# Substitutions in a minibinder against a YdaT domain protein

The target was a bacterial toxin YdaT domain-containing protein from Burkholderiales.

Target sequence: MQVKSQKTKLALMAHYVDQWRERAGSRETVAVAIVETHVAAGFNTRAKLHFDTQGDAFTLAKNAADRIFRWLDDKTKDGNFMPPNFEDSILLAMPEDLRLGYLNEWLRLFGMAAKGLHDSSESATPSQLLPGLIKESSEATLALASLPEDPTTAQLDAADLEFAEAIEELRKGRAALQAKRKLRAVA

Starting minibinder: MSRRRRREDEREYLFFKRMVQYFERRFEEYEEENPGPDENDPEYKREARRYRYALRMYRYSRRRYKRR

Co-folded model of the target and the binder:
């Protein structure tokens, strides 16, 4: 079932990859990172998606960028779709903040969220936790304050999501406190 | 002929110069967020490999373009 306001999965990925391209300064730099990850993960063989690694580095980067960004172009829906197994290579190569942004926006359709396996809440210092807690709590407060008197379902859903994110940051804080208690009990 | 070759060498040099600047910035951001980084962290390894690759290509393309 498709929500009217949500991008297709491919368009969503392209949106986050475009943010990455803007940070990186070129399609080719993004493509180099993706191909490095793809090859290092063994996906040339396992996923049967081959990227050349021998030859002129400039040409290799240009060819990879052309291939990858053509796949991400949602406007070309005539059978030249990105192979599903290539998604792993893109997501693994992405900066973590963009990867989480994509995954969380996509999973919202299913009422689910993603977090990193190396979630810093279990090993995080107070200074590492504080920025996220302040940011998400402030965003939830602003979302609530910004609701009109008669909000739409979409406005209510957006505000509820900001609260869910703030609650998650609070949960991380509690987990970090419990981890510190366990270390003292062992000592 | 040599003018075309020099334009191509300049294009490649500038391309890898921008690439190494990006990956260097990524590596600095990683170290800033992770003081005393775990060199066995897969993300550290990926960023380090990309930076080293870009640096090699930048040095190679620079030498070729700025030869003599």
């Amino acid at each position: 079932m498709q929500v009217k306001s949500q991008k297709t999965k491919l368009a969503l990925m392209a949106h986050y990859v475009d943010q990455w391209r803007e940070r990186a300064g070129s399609r080719e730099t993004v493509a180099v990172a993706i191909v490095e990850t793809h090859v290092a993960a063994g996906f040339n063989t396992r996923a049967k998606l081959h990227f050349d690694t021998q030859g002129d580095a400039f040409t290799l980067a240009k060819n990879a960028a052309d291939r990858i960004f053509r796949w991400l172009d949602d406007k070309t829906k005539d059978g030249n779709f990105m192979p599903p197994n290539f998604e792993d290579s893109i997501l693994l190569a992405m900066p973590e903040d963009l990867r989480l942004g994509y995954l969380n926006e996509w999973l919202r359709l299913f009422g689910m969220a993603a977090k990193g396996l190396h979630d810093s809440s279990e090993s995080a210092t107070p200074s590492q936790l504080l920025p996220g807690l302040i940011k998400e709590s402030s965003e939830a407060t602003l979302a609530l304050a910004s609701l009109p008197e008669d909000p739409t379902t979409a406005q209510l859903d957006a505000a509820d999501l900001e609260f869910a994110e703030a609650i998650e940051e609070l949960r991380k804080g509690r987990a970090a406190l419990q981890a510190k208690r366990k270390l003292r009990a062992v000592a | 002929m040599s003018r075309r070759r020099r334009r191509e060498d300049e294009r490649e040099y500038l391309f890898f110069k921008r690439m190494v600047q990006y990956f260097e910035r990524r590596f600095e951001e990683y170290e800033e967020e992770n003081p005393g980084p775990d060199e066995n962290d897969p993300e550290y390894k990926r960023e380090a490999r990309r930076y080293r690759y870009a640096l090699r290509m930048y040095r190679y393309s620079r030498r070729r373009y700025k030869r003599r």

All structures and binding outcomes here were predicted by computer rather than measured.

## The binder's first helix, opposite target D56 and F58

The first mutant, E12->M, was predicted to bind far more weakly than the starting design, which remained the baseline. Binder E12 had rested against the target's F58, close to the like charge of target D56. Methionine removed that charge and might have suited the aromatic ring, yet the mutant could not be placed reliably on the target. The old contacts did not explain the loss.

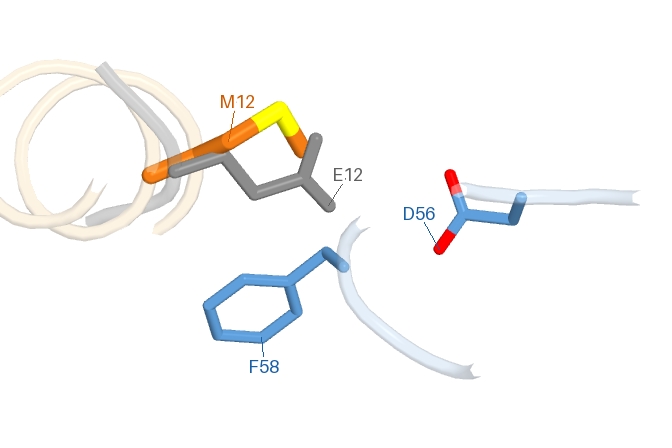
E12->M beside target D56 and F58, with the old side chain in gray, the new one in orange and target residues in blue. Here and below, any dashes link polar atoms that lie close in one sampled model; the text goes by what most predictions agree on, which may be fewer bonds.

Combining R11->A, E12->D and E33->K sharply lowered predicted affinity and left the binding arrangement uncertain. Alanine removed most of a side chain that had leaned on target F58, while aspartate kept a negative charge near target D56. Binder E33 had only grazed target Q128.

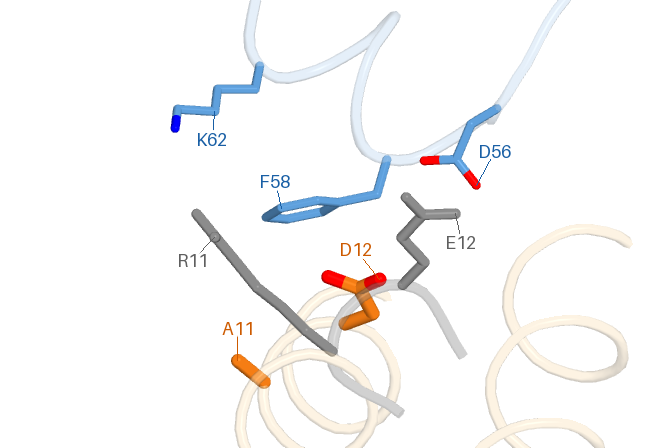
E12->D and R11->A with target D56, F58 and K62.

With E12->K, F23->L and E33->R, predicted affinity again fell steeply, and no dependable complex emerged. Lysine offered a charge opposite to target D56, but leucine replaced a ring that had covered the target's T29 and A33. Their effects could not be separated from each other or from that of the new arginine.

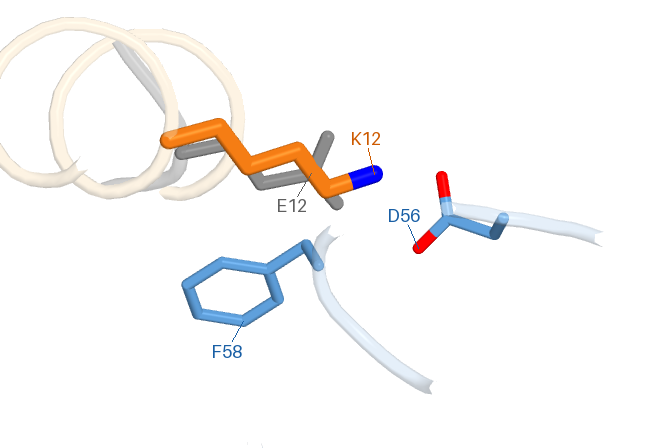
E12->K next to target D56 and F58.

## The faces opposite target E36 and W20

R11->Y, E43->M and R50->F together were predicted to diminish binding greatly. In the binder's second helix, R50 had touched target A33, formed a salt bridge with target E36 and hydrogen-bonded to target T37. Phenylalanine could make neither polar interaction. The other substitutions altered a contact with target F58 and removed a negative charge near target E96, and without a reliable model, the cause stayed open.

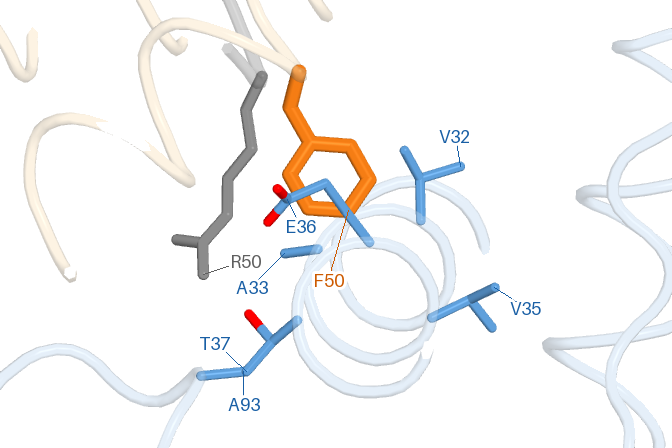
R50->F near target A33, E36 and T37, overlaid on the baseline pose.

The single substitution Y22->F was predicted to weaken binding severely, leaving no convincing complex. Binder Y22 had lain against the target's R23, A24 and T29 and hydrogen-bonded to its W20. Phenylalanine keeps the ring and lacks only the hydroxyl, which suggested that this hydrogen bond helped hold the binder in place.

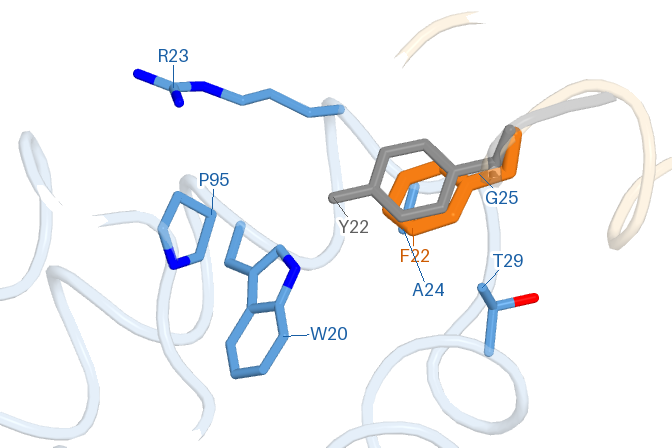
Y22->F among target W20, R23, A24 and T29, overlaid on the baseline pose.

## Along the first helix, from position 12 to 25

On its own, E12->K was predicted to boost binding, and this mutant became the baseline. Lysine kept the contact with target F58 and replaced the like-charge pairing with a salt bridge to target D56. Its hydrocarbon stem can lie against a ring while its charged tip reaches an acid. Since neutral methionine had fared poorly, the gain probably depended on forming an attraction as well as removing a repulsion. The earlier loss in a mutant containing K12 now pointed to its accompanying substitutions.

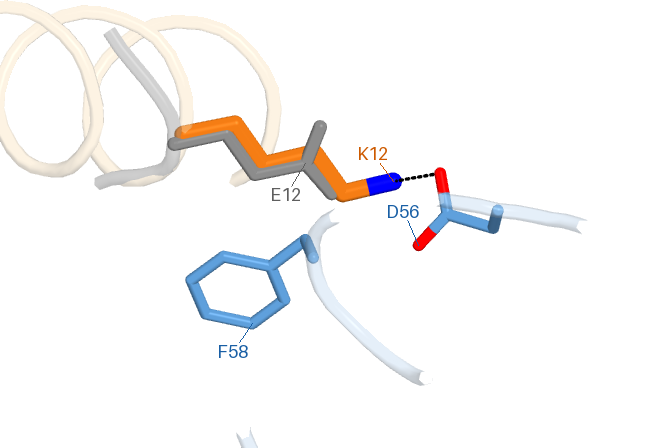
E12->K with the target's D56 and F58.

A mutant adding M19->Y, Y22->M and R49->H was predicted to bind much more weakly than the new baseline, with no well-defined position on the target. Tyrosine put a bulky ring where binder M19 had fitted against target T29 and V32. Methionine at 22 lacked the hydroxyl that had reached target W20, and histidine was a poor stand-in for R49 in its salt bridge with target E36.

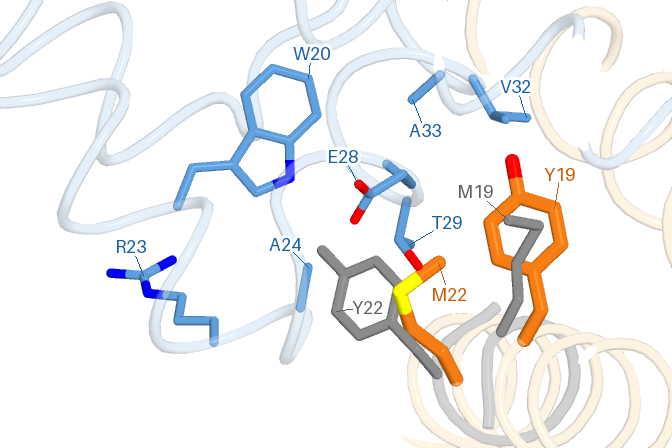
Y22->M and M19->Y near target W20, R23, T29 and V32, overlaid on the baseline pose.

Predicted affinity dropped heavily with K12->T, F16->Y and R25->K, and the complex was again uncertain. Short, neutral threonine could not keep the salt bridge to target D56. Tyrosine added a polar group beside the nonpolar A57 and F58 of the target, and lysine replaced an arginine that had hydrogen-bonded to the backbone of target R23. Any of these could have contributed.

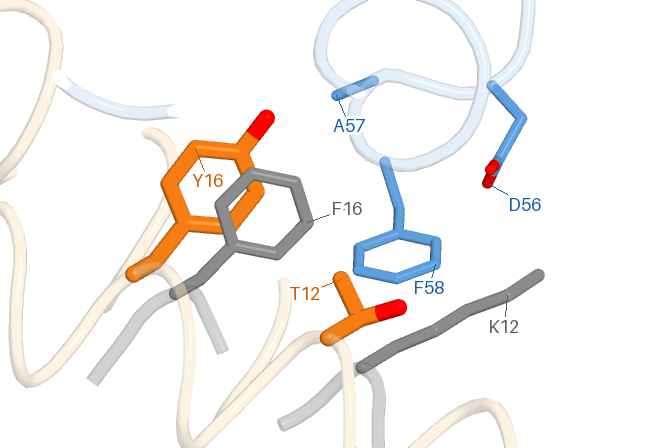
F16->Y and K12->T with target D56, A57 and F58.

F16->Y, M19->A and Y22->I were together predicted to diminish binding substantially. No trustworthy arrangement was found, but alanine would offer little surface to target T29 and V32, and isoleucine had neither the ring nor the hydroxyl of binder Y22. The effect of tyrosine beside target A57 and F58 remained unresolved.

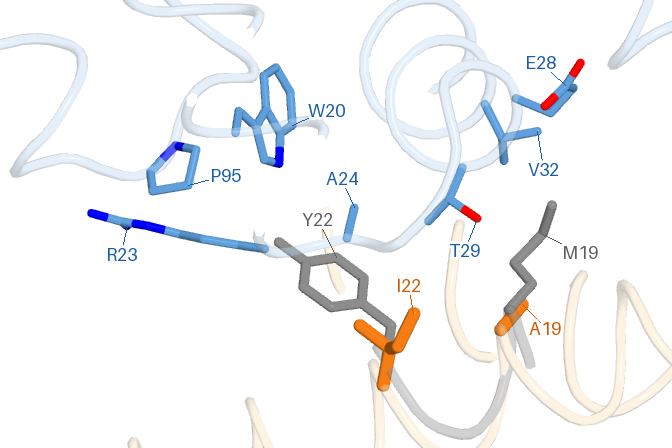
Y22->I and M19->A near target W20, A24, T29 and V32, overlaid on the baseline pose.

F16->W alone caused a large fall in predicted affinity. Binder F16 had nestled against target A57 and F58. The larger indole may not have fitted among the surrounding side chains of this baseline, although the model was too uncertain to show how.

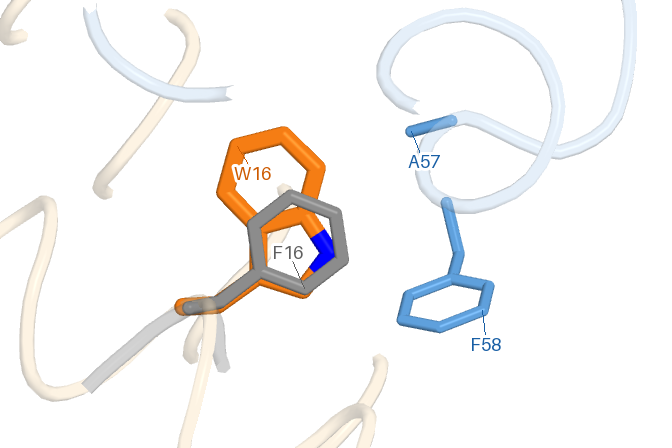
F16->W beside target A57 and F58, overlaid on the baseline pose.

## Aromatic and charged contacts across both helices

The mutant with F15->V, F23->Y and R49->H was predicted to bind far more weakly, though it still gave a definite complex. Valine kept contact with target E28 and F58 but no longer reached A61. Binder Y23 touched target T29 but not A33, and H49 made a hydrogen bond to target E36 in place of the salt bridge. Elsewhere, binder M19 gained contact with target E28, while R46 lost contact with target T37 and R50 stopped leaning on target E36. Several small losses may have added up.

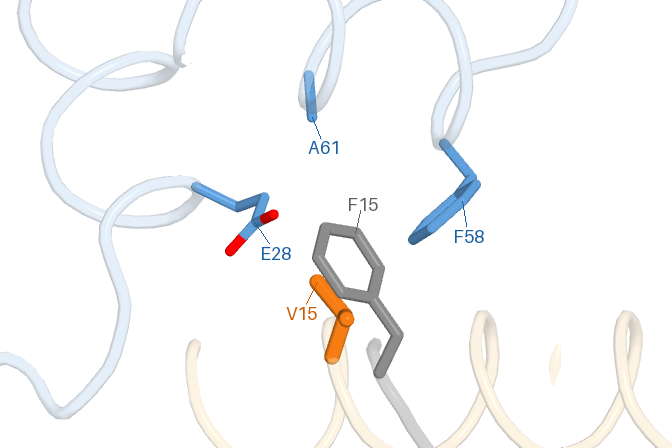
F15->V with target E28, F58 and A61.

Introducing F15->I, M19->D and Y22->N was predicted to diminish binding drastically, and the binder had no clear placement. Smaller side chains replaced the rings facing target F58 and W20. Aspartate also brought a charge to a largely nonpolar contact with target T29 and V32, near the acidic E28, where it would probably be costly to bury.

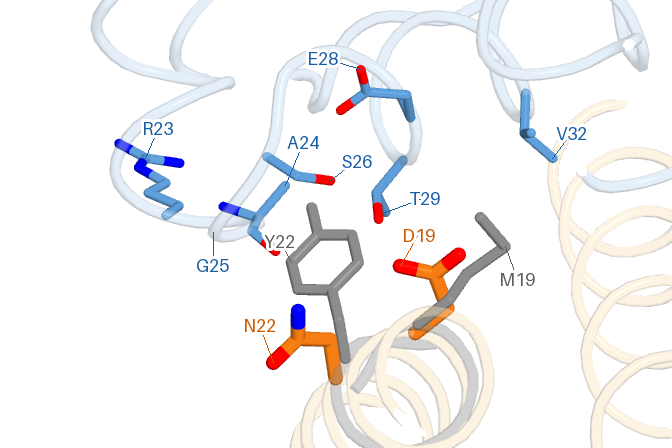
Y22->N and M19->D near target R23, E28, T29 and V32, overlaid on the baseline pose.

For Y22->K, R26->E and R49->H, predicted affinity fell a long way, without a credible complex to inspect. Lysine replaced the tyrosine bonded to target W20 and put a positive charge near target R23. Glutamate reversed the charge of a residue resting on target P95, and histidine again displaced the arginine paired with target E36.

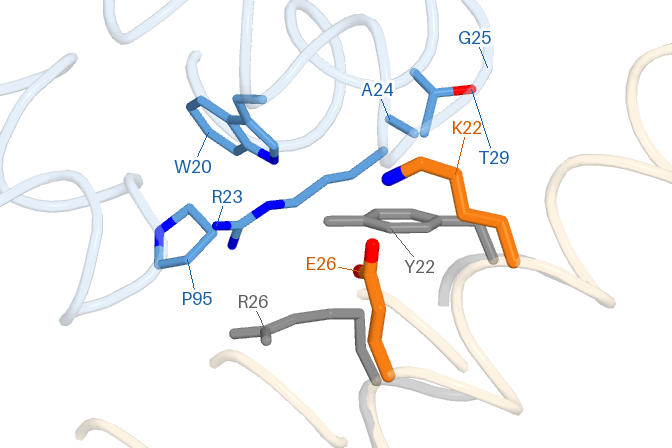
Y22->K and R26->E near target W20, R23 and P95, overlaid on the baseline pose.

Next came R11->E, F15->Y and F23->P, predicted to bind much more weakly and in no settled orientation. Binder R11 only brushed target F58 in this baseline, whereas F15 lay against target E28, F58 and A61. Proline was a plausible culprit, since it removed the ring over target T29 and A33 and tends to disrupt helices.

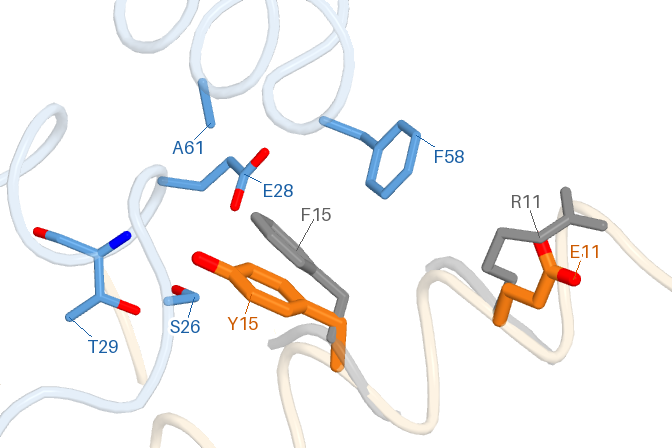
F15->Y and R11->E near target E28, F58 and A61, overlaid on the baseline pose.

A steep decline in predicted affinity followed F15->Y, F23->Y and R46->Q. Both tyrosines added hydroxyls to rings already in contact with the target. Binder R46 had touched target T37 and L92 and hydrogen-bonded to the L92 backbone, so shortening it may have cost more than was saved by removing its charge near target R99. The model was too uncertain to decide.

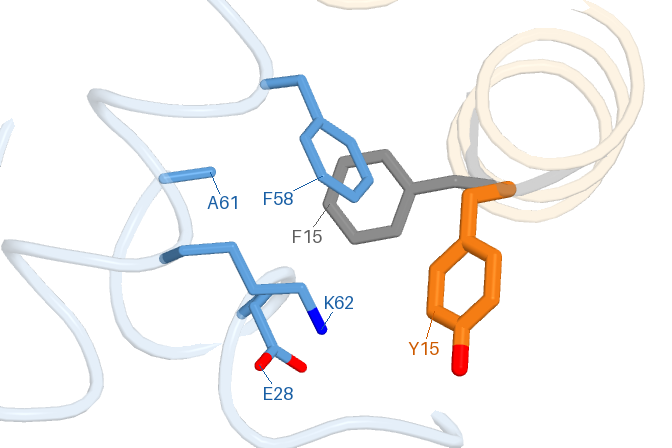
F15->Y with target E28, F58, A61 and K62, overlaid on the baseline pose.

K12->E, E43->F and R49->K were jointly predicted to diminish binding greatly, again with no reliable complex. The reversion restored the like charge beside target D56, undoing the earlier gain. Phenylalanine removed an acid near target E96, and lysine kept the charge but changed the reach and shape of the residue paired with target E36.

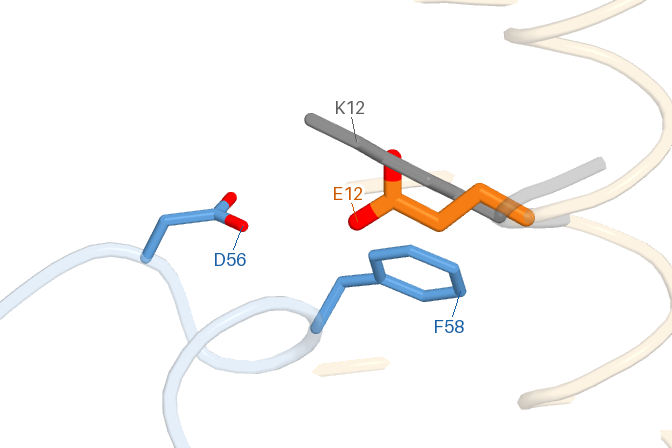
K12->E beside target D56 and F58, overlaid on the baseline pose.

## Around target T29, A33 and E96

The combination of M19->T, E33->R and R50->I was predicted to bind more tightly and became the baseline. Binder T19 gave up contact with target V32 but touched and hydrogen-bonded to target T29. Binder R33 formed a salt bridge with target E96, where E33 had made no lasting contact. I50 kept a nonpolar contact with target A33, surrendering arginine's bonds to target E36, T37 and the A93 backbone.

Binder R26 now bonded to that backbone instead, while F15 reached target T29 and R49 reached target A40. Binder R25 lost its bond to the backbone of target R23, and R46 lost contact with target T37. The new polar pairs may have outweighed these losses, but no single substitution could be credited.

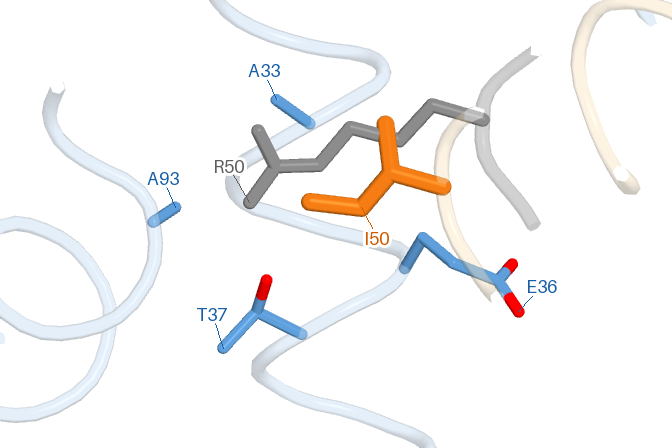
R50->I with target A33, E36, T37 and A93.

With F16->W, F23->Y and N34->H added, predicted affinity rose, and all three were kept. Binder W16 lay against target A57 and V32 rather than A57 and F58. Y23 preserved the ring contacts with target T29 and A33 and added a hydrogen bond to the T29 backbone. In the binder's loop, where N34 had made no lasting contact, H34 hydrogen-bonded to target E96 and touched target H118. Binder Y22 shifted its ring contact from target T29 to W20, R46 regained target T37, and F15 lost target A61.

Tryptophan had been very unfavorable alone in the earlier baseline. One possible reason for the difference is that the shorter T19 had freed room beside target V32, though no mutant tested this separately.

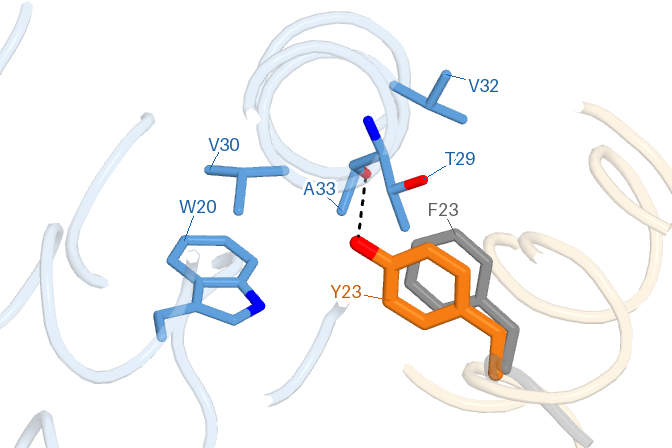
F23->Y among target W20, T29, V32 and A33.

## What the predictions favor at this interface

The best design carried E12->K, F16->W, M19->T, F23->Y, E33->R, N34->H and R50->I. It was predicted to bind far more tightly than the starting design, with a confidently modelled interface.

Final minibinder: MSRRRRREDERKYLFWKRTVQYYERRFEEYEERHPGPDENDPEYKREARIYRYALRMYRYSRRRYKRR

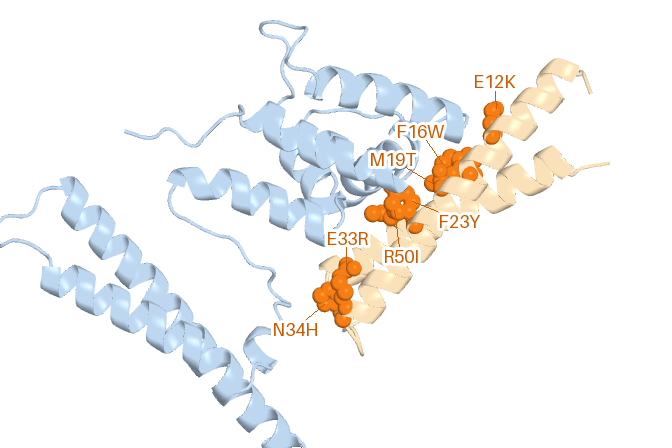
The final complex, with the target in pale blue, the binder in pale orange and the side chains that differ from the start as orange spheres.

The clearest preferences came from single substitutions. The predictions favored lysine at binder position 12, pairing with target D56 while lying on F58, and tyrosine at 22, hydrogen-bonding to target W20.

Evidence elsewhere came mostly from combinations. The favored first helix presented aromatic rings at 15, 16 and 23 to the target surface formed by T29, V32, A33, A57 and F58, with a small hydrogen-bonding threonine at 19. Arginine at 33 and histidine at 34 complemented target E96. On the second helix, R46 bonded to the backbone of target L92, R49 lay along target E36 and A40, and nonpolar I50 covered target A33.

The predictions argued against an acid or methionine at 12, against losing the hydroxyl at 22, and against tryptophan at 16 as a lone change while M19 and F23 were present. Every mutant that replaced F15 or R49 also had much lower predicted affinity, though always with other substitutions present. K12, W16, Y23 and R33 each appeared in a poorly performing mutant before being kept, so a side chain is best judged together with the changes that accompany it.